Nanobody mutations against a bacterial cysteine-rich CPCC domain protein

This site on the bacterial cysteine-rich CPCC domain-containing protein poses a mixed chemical problem. Its helices present aromatic rings beside an arginine and a histidine, while the adjoining loops offer nonpolar side chains and exposed backbone. A binder has to cover greasy surface without leaving polar groups unpaired.

Target sequence: MGNTKLCCACAAPLTPDFVGPNPNCCRHCTDEQGNVRPRETIQAGLAQWFRTWQPNLDDETAMVRAEHYMKAMPHWA

Starting nanobody (VHH): QVQLQESGGGLVQAGGSLRLSCAASGSISDFIFIDWDRQAPGKQRELVATIYSNGDLHYADSVKGRFTISRDNAKNTVYLQMNSLKPEDTAVYYCNAFRPGYDRFGKNYWGQGTQVTVSS

Modelled complex:
């Protein structure tokens, strides 16, 4: 938890379930070569995550929330 | 572990004002957003207002122009100023703060809630 390295693009903990070919980013944020996926793809995934715990959150608000989340990440700063 | 405590609720006449506080037991500087939500009896919880770490704000359409969210980082406290209150604003109000880097993407911290009752 506190000692776990975080994905540079989405802050997911880099546990064995999330590690991928890029040592700094999770497998969901990277392609097979370890390149970070397009910004819009990662934003849509985060927006969907926010809606899973806030079911009354509309799509537009979720996308804006995901944008704020990404701007706090090292890769997108 | 951060704990959140709401205060400032109560009974108020329609047209009146209340200021809610959400005091955190620790620093709120690393939270991506802090929300005020509300839930009336028999209804789903709804988002009322958000303050993001960069200071950007969001309000539900039903409260725009009447409610103002703000924060004081030195006091680790977020406020909701509620003006021109209506009976429809009657609900338990909750603060919720989101910190990244837990579970899959992050973790929510919720307060216990404070009751706001607006009489006509």
């Amino acid at each position: 938890m506190g000692n776990t390295k975080l994905c540079c693009a989405c802050a997911a903990p880099l546990t064995p379930d999330f590690v991928g070919p890029n040592p700094n980013c999770c497998r969901h944020c990277t392609d097979e070569q370890g390149n970070v996926r397009p910004r819009e793809t990662i934003q849509a995934g985060l927006a969907q995550w926010f809606r899973t715990w806030q079911p009354n959150l509309d799509d537009e608000t979720a996308m804006v929330r995901a944008e704020h989340y990404m701007k706090a990440m090292p890769h997108w700063a | 572990q951060v704990q959140l405590q709401e205060s400032g609720g109560g009974l108020v006449q329609a047209g009146g004002s209340l200021r809610l506080s959400c005091a955190a037991s620790g620093s709120i500087s690393d939270f991506i957003f802090i929300d005020w939500d509300r839930q009336a009896p028999g209804k789903q919880r709804e988002l009322v207002a958000t303050i993001y770490s960069n200071g950007d704000l969001h309000y539900a359409d039903s409260v725009k122009g009447r409610f103002t969210i703000s924060r004081d980082n030195a006091k680790n406290t977020v406020y909701l100023q509620m003006n021109s209150l209506k009976p429809e604003d009657t609900a338990v109000y909750y603060c919720n703060a989101f910190r990244p880097g837990y579970d899959r993407f992050g973790k929510n911290y919720w307060g216990q809630g404070t009751q706001v009752t607006v009489s006509s």

All structures are computed, and each effect comes from comparing predicted interfaces, not from measurement. Numbering is sequential along each chain, with no antibody scheme. Residues belong to the nanobody unless marked as the target's. Each round mutates the best design so far, called the reference, and is compared with it.

Round 1. p.Gly101Ser in CDR3 is predicted to be neutral. Glycine grazes target Leu6, Ala11 and Pro13, and serine only brushes the first two. Elsewhere, gains such as Tyr102 meeting target Leu6 accompany the loss of Pro100 packing against target Tyr69. The starting design remains the reference.

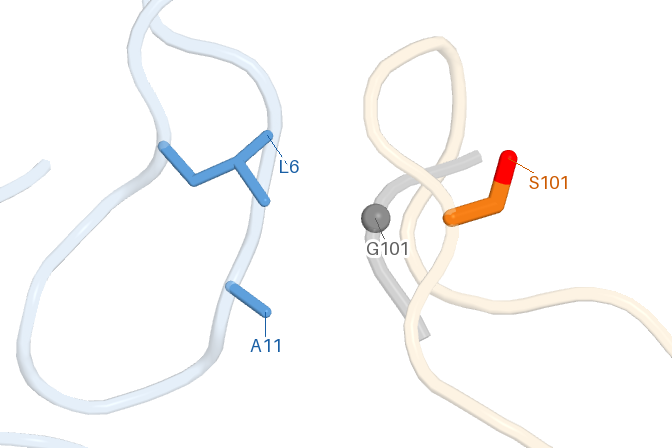
p.Gly101Ser beside target Leu6 and Ala11, with the old side chain gray, the new one orange and target residues blue. Each close-up shows one of several predicted models, with close polar atoms joined by dashes; a bond that most other predictions lack is treated as absent in the text.

Round 2. For p.Phe33Gln in CDR1 with p.Tyr52Asn in CDR2, the predicted effect is negative. In the reference, Phe33 lies against target Phe50, Trp53 and Arg65, and Tyr52 against target Arg65 and His68. The variant cannot be placed reliably. Small amides probably cover this surface less well than rings, though either mutation could be responsible.

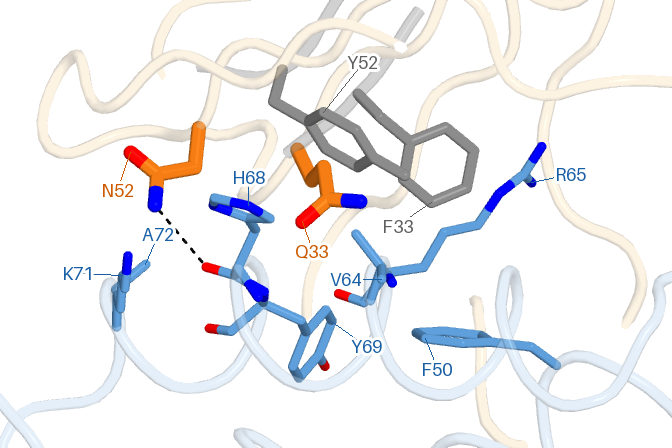
p.Phe33Gln and p.Tyr52Asn with target residues including Phe50, Arg65 and His68.

Round 3. Together, p.Phe33Trp and p.Gly101Ser leave predicted binding about unchanged. Tryptophan keeps phenylalanine's contacts with target Phe50 and Arg65 but misses target Trp53, while Ser101 only skims target Leu6. The larger ring appears tolerated here, without evident benefit, and neither mutation is kept.

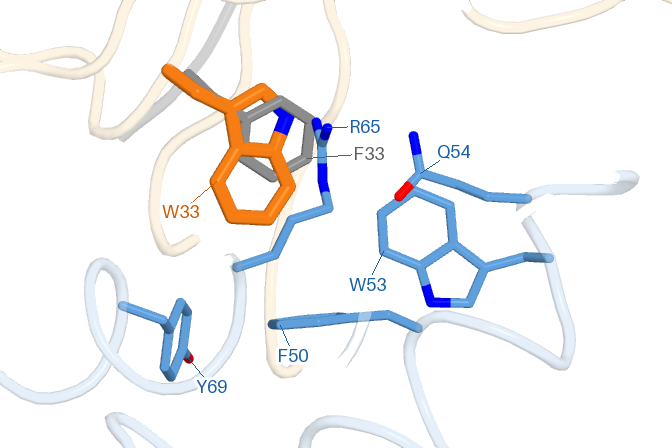
p.Phe33Trp among target Phe50, Trp53, Gln54, Arg65 and Tyr69.

Round 4. The variant with p.His58Tyr in CDR2 and p.Arg104Gly in CDR3 is expected to be a stronger binder. Tyrosine rests on target Thr61, as histidine did. Glycine gives up arginine's packing against target Phe18 and lies lightly along target Leu6, Ala11 and Pro13. Elsewhere, Tyr52 gains a hydrogen bond to target Arg65 and Gln44 meets target Pro55. A broader ring or a more flexible loop might help, but their effects cannot be separated. Both mutations enter the reference.

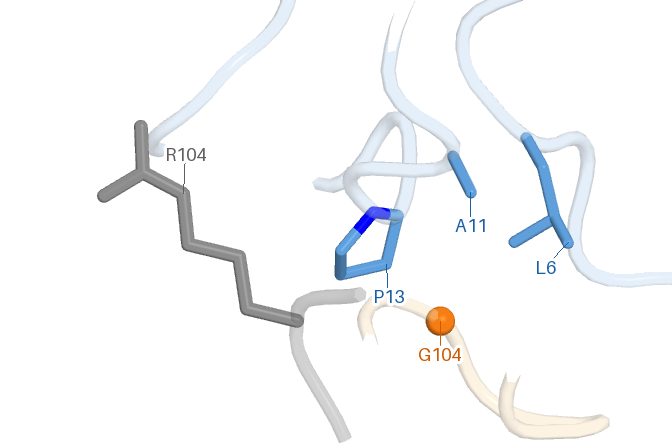
p.Arg104Gly near target Leu6, Ala11 and Pro13, with the old binder superimposed on the new pose.

Round 5. p.Pro100Leu in CDR3 is predicted to be beneficial. Proline in the reference packs against target Met73, and leucine holds that contact while also reaching target Tyr69. Its longer nonpolar side chain plausibly fills the space between them better. Leu100 is carried forward.

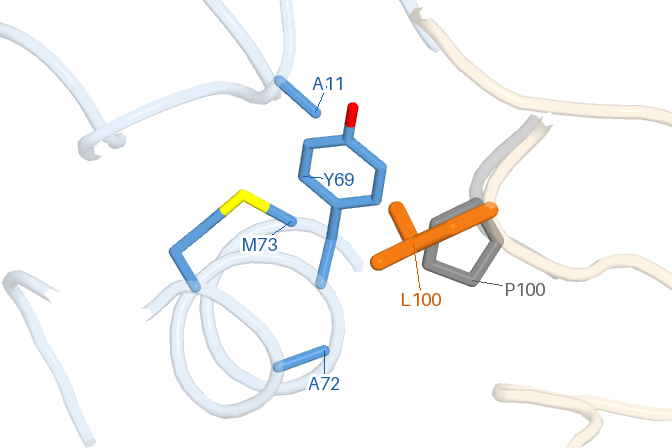
p.Pro100Leu with target Ala11, Tyr69, Ala72 and Met73.

Round 6. Combining p.Tyr52Ala with p.Asn96Phe in CDR3 has a strongly negative predicted effect. Alanine removes the ring covering target Arg65 and His68, whereas Asn96 has no consistent target contact to lose. No dependable pose emerges. As in round 2, losing Tyr52 is a plausible cause, but a bulky Phe96 could also disturb the base of CDR3.

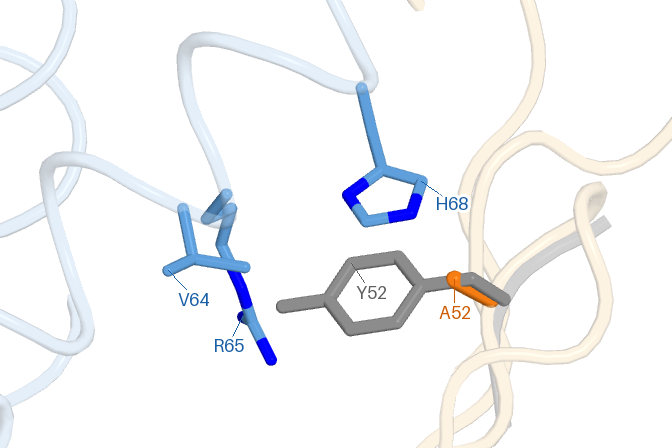
p.Tyr52Ala near target Val64, Arg65 and His68, with the variant superimposed on the earlier design's pose.

Round 7. With p.Ile32Val in CDR1 and p.Phe98Ile in CDR3, the design is expected to be a much weaker binder. Valine retains isoleucine's contact with target Tyr69 but not with target His68. Phe98 nestles among target Phe50, Trp53 and Tyr69, whereas Ile98 merely grazes target Trp53. Hydrogen bonds from Asn54 and Asp56 to target His68 also disappear. The smaller side chains probably underfill the interface, in proportions this pair cannot resolve.

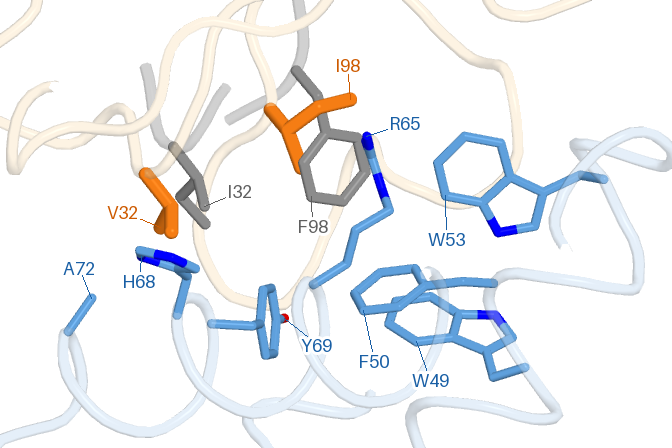
p.Phe98Ile and p.Ile32Val with target residues including Phe50, Trp53, His68 and Tyr69.

Round 8. p.Asn54Asp in CDR2 makes little predicted difference. Aspartate preserves asparagine's hydrogen bond to target His68 and adds a salt bridge to target Lys71. The cost of stripping water from the charges may offset their attraction. The reference keeps Asn54.

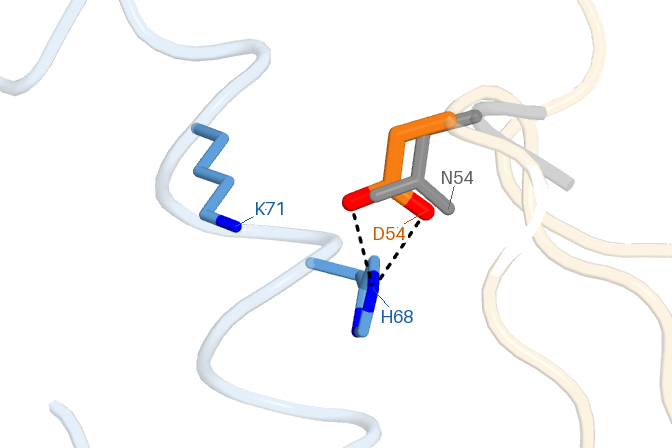
p.Asn54Asp beside target His68 and Lys71.

Round 9. The pair p.Phe33Trp and p.Leu100Ile is predicted to be strongly deleterious. Tryptophan adds target Trp53 to phenylalanine's contacts, while isoleucine keeps target Tyr69 but trades target Met73 for target Ala11. Phe105 loses its backbone hydrogen bond with target Ala11, and Phe98 slips off target Phe50. Since Trp33 was tolerated in round 3, suspicion falls on isoleucine's branching near the backbone, though that mutation is not tested alone.

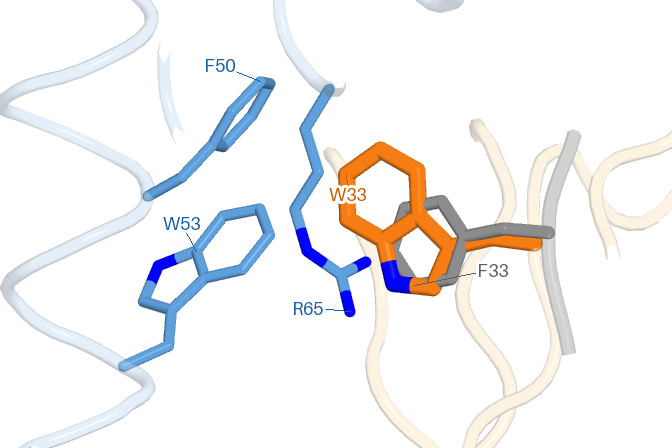
p.Phe33Trp with target Phe50, Trp53 and Arg65.

Round 10. For p.Phe105Lys in CDR3, the predicted effect is strongly negative. Phenylalanine packs against target Ala12, Pro13, Phe18 and Trp49, and its backbone hydrogen-bonds to that of target Ala11. With lysine, the complex has no reliable pose. A flexible, charged chain seems a poor substitute for a ring in this nonpolar patch.

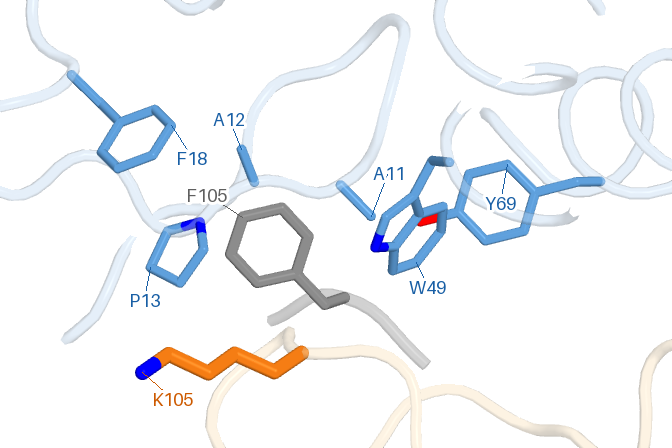
p.Phe105Lys with target residues including Ala11, Pro13, Phe18 and Trp49.

Round 11. p.Thr50Asp in CDR2 is expected to give a far weaker binder. Threonine hydrogen-bonds to target Arg65, and although aspartate offers the complementary charge, the variant cannot be docked with confidence. Asp35 already pairs with that arginine in the starting design, so another carboxylate may crowd the site with negative charge.

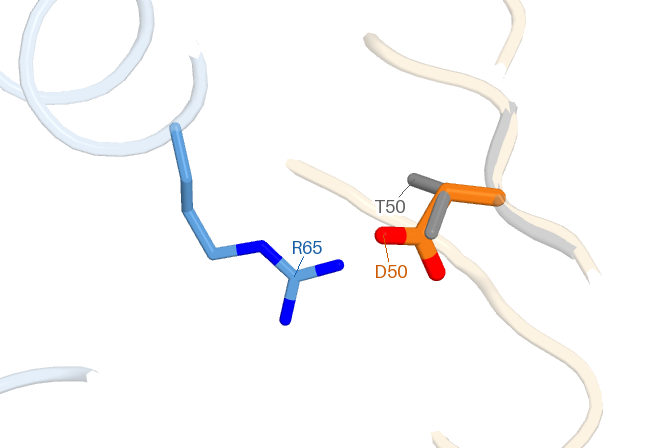
p.Thr50Asp near target Arg65, with the variant superimposed on the earlier design's pose.

Round 12. The predicted effect of p.Tyr102Phe in CDR3 is negligible. Tyrosine brushes target Met1 and Leu6, and phenylalanine brushes target Gly2 and Leu6. The hydroxyl appears to contribute little at this edge of the site, and the reference stands.

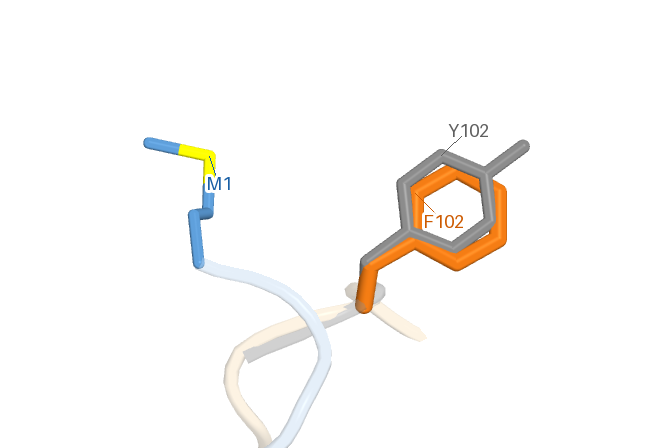
p.Tyr102Phe near target Met1.

Round 13. p.Asp56Asn in CDR2 is predicted to be highly deleterious. Aspartate both hydrogen-bonds to target His68 and packs against it, while the asparagine variant yields no trustworthy pose. Because the two are almost the same size, the charge or hydrogen-bond acceptance of the carboxylate is probably what matters.

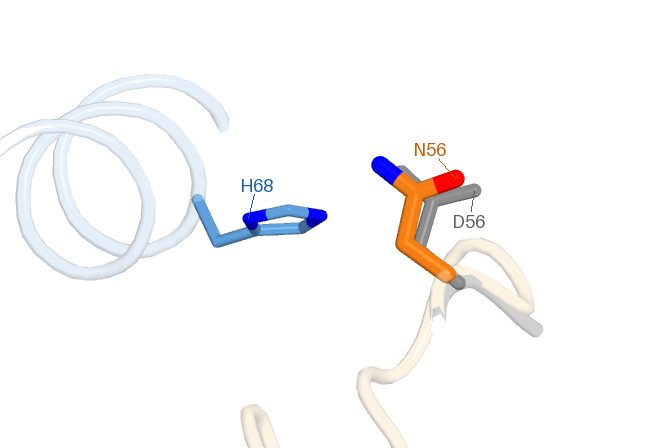
p.Asp56Asn near target His68, with the variant superimposed on the earlier design's pose.

Round 14. p.Gly101Ser, tried on the current reference, has a positive predicted effect. Both residues only skim target Leu6, and Arg45 loses its hydrogen bond to the backbone of target Trp53, so the contacts do not explain the gain. The mutation was neutral in round 1, suggesting that its value depends on the changes made since, perhaps those in the same loop. Ser101 joins the reference.

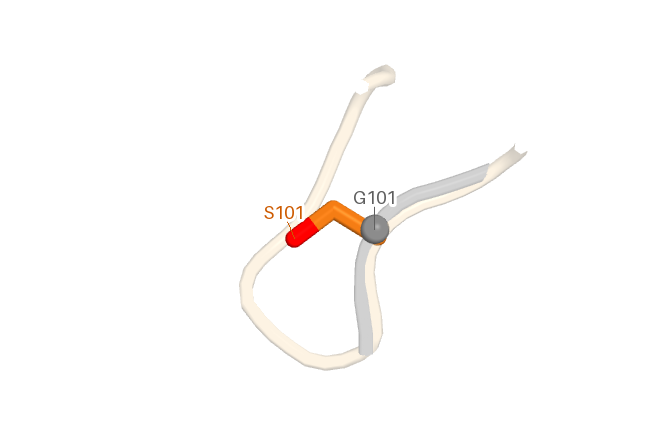
p.Gly101Ser, with no target residue close enough to be drawn.

Round 15. p.Asp103Leu in CDR3 is predicted to be neutral. Acidic and nonpolar side chains alike make only glancing contact with target Leu6 and Pro13, so there is apparently little surface here for leucine to bury. Asp103 stays.

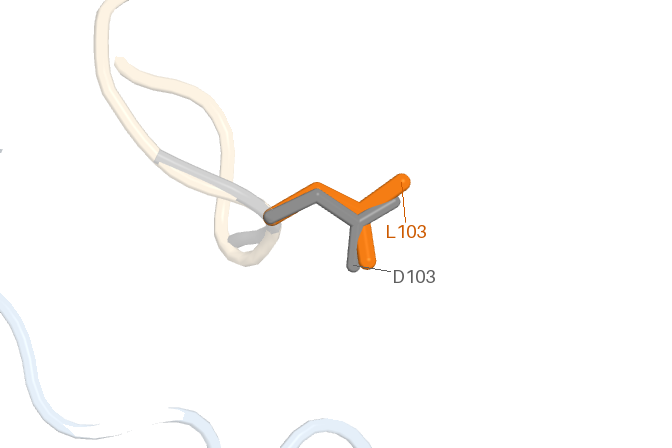
p.Asp103Leu, with no target residue within drawing distance.

Round 16. The variant carrying p.Thr50Asp and p.Asp103Arg is expected to bind much more weakly. Asp50 replaces threonine's hydrogen bond to target Arg65 with a salt bridge, while Arg103, like aspartate, just grazes target Leu6 and Pro13. Round 11 makes Asp50 the likelier cause. Even when formed, the salt bridge may not repay the cost of burying another charge.

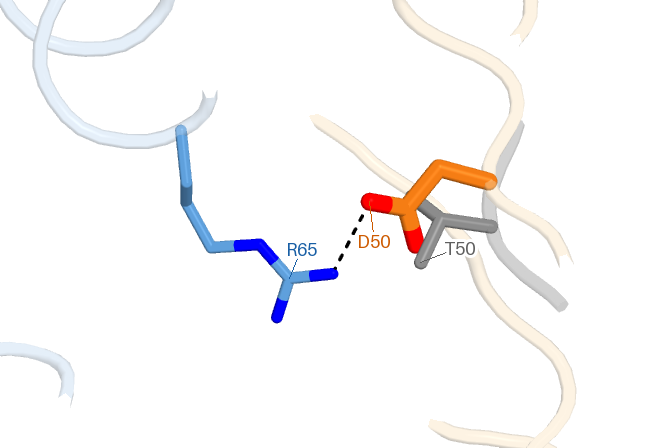
p.Thr50Asp beside target Arg65.

Round 17. For p.Phe98Leu, the predicted effect is large and negative. Phenylalanine contacts target Trp49, Phe50, Trp53 and Tyr69, but leucine loses both tryptophans. Together with round 7, this suggests that hydrophobicity alone is insufficient and that this aromatic cluster needs the breadth of a ring.

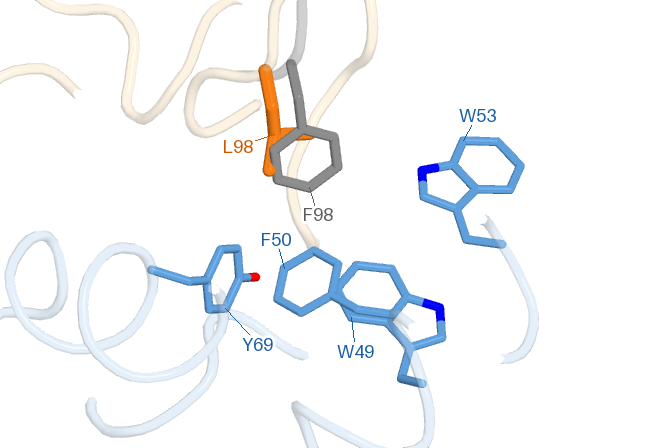
p.Phe98Leu among target Trp49, Phe50, Trp53 and Tyr69.

Round 18. p.Asn54Asp, on the updated reference, is predicted to be neutral. Asparagine now only brushes target His68, whereas aspartate hydrogen-bonds to it and forms a salt bridge with target Lys71. As in round 8, extra polar contacts bring no clear gain, and the mutation is not adopted.

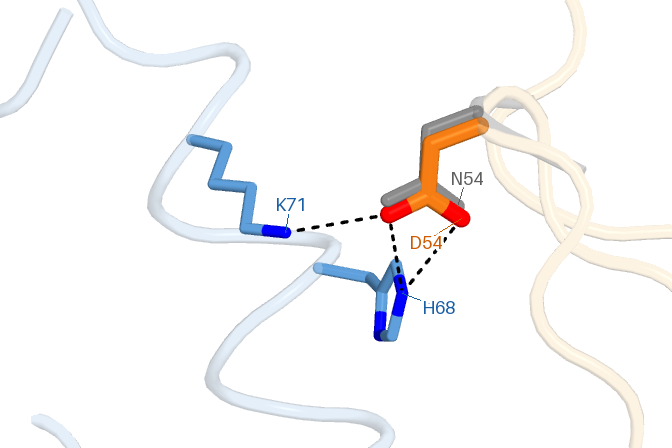
p.Asn54Asp with target His68 and Lys71.

The best design overall is the reference from round 14, carrying p.His58Tyr, p.Pro100Leu, p.Gly101Ser and p.Arg104Gly. It is expected to be a much stronger binder than the starting nanobody, although its modelled interface is only moderately confident.

Final nanobody: QVQLQESGGGLVQAGGSLRLSCAASGSISDFIFIDWDRQAPGKQRELVATIYSNGDLYYADSVKGRFTISRDNAKNTVYLQMNSLKPEDTAVYYCNAFRLSYDGFGKNYWGQGTQVTVSS

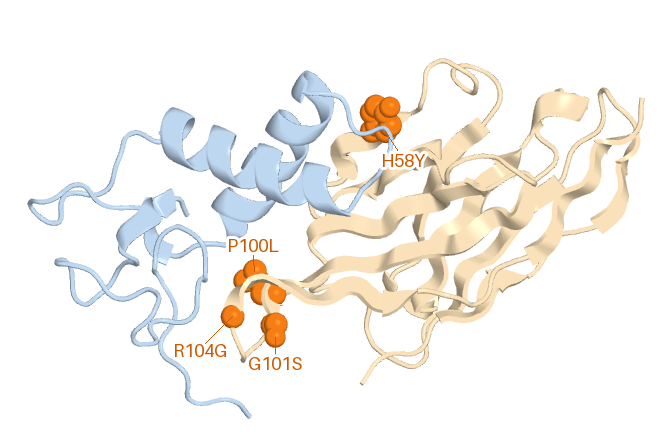
The whole final complex, with the target pale blue, the binder pale orange and side chains that differ from the start as orange spheres.

Against this target, the predictions favor an aromatic core: Phe98 in the cluster of target Trp49, Phe50, Trp53 and Tyr69, and Phe105 on the patch around target Pro13 and Phe18. Leucine at 100 suits target Tyr69 and Met73. Rings at 33 and 52 and isoleucine at 32 also look worth keeping, though that evidence comes from paired mutations. On the polar side, the predictions favor neutral Thr50 beside target Arg65, which Asp35 already pairs with, and charged Asp56 at target His68. Tyr58 and Gly104 are supported as a pair, and Ser101 only in the later background. Positions 54, 102 and 103 tolerate the single changes tried.

The changes to avoid, by these predictions, are an aliphatic residue at 98, lysine at 105, aspartate at 50, asparagine at 56 and possibly isoleucine at 100. An added salt bridge is not, by itself, a sign of better predicted binding.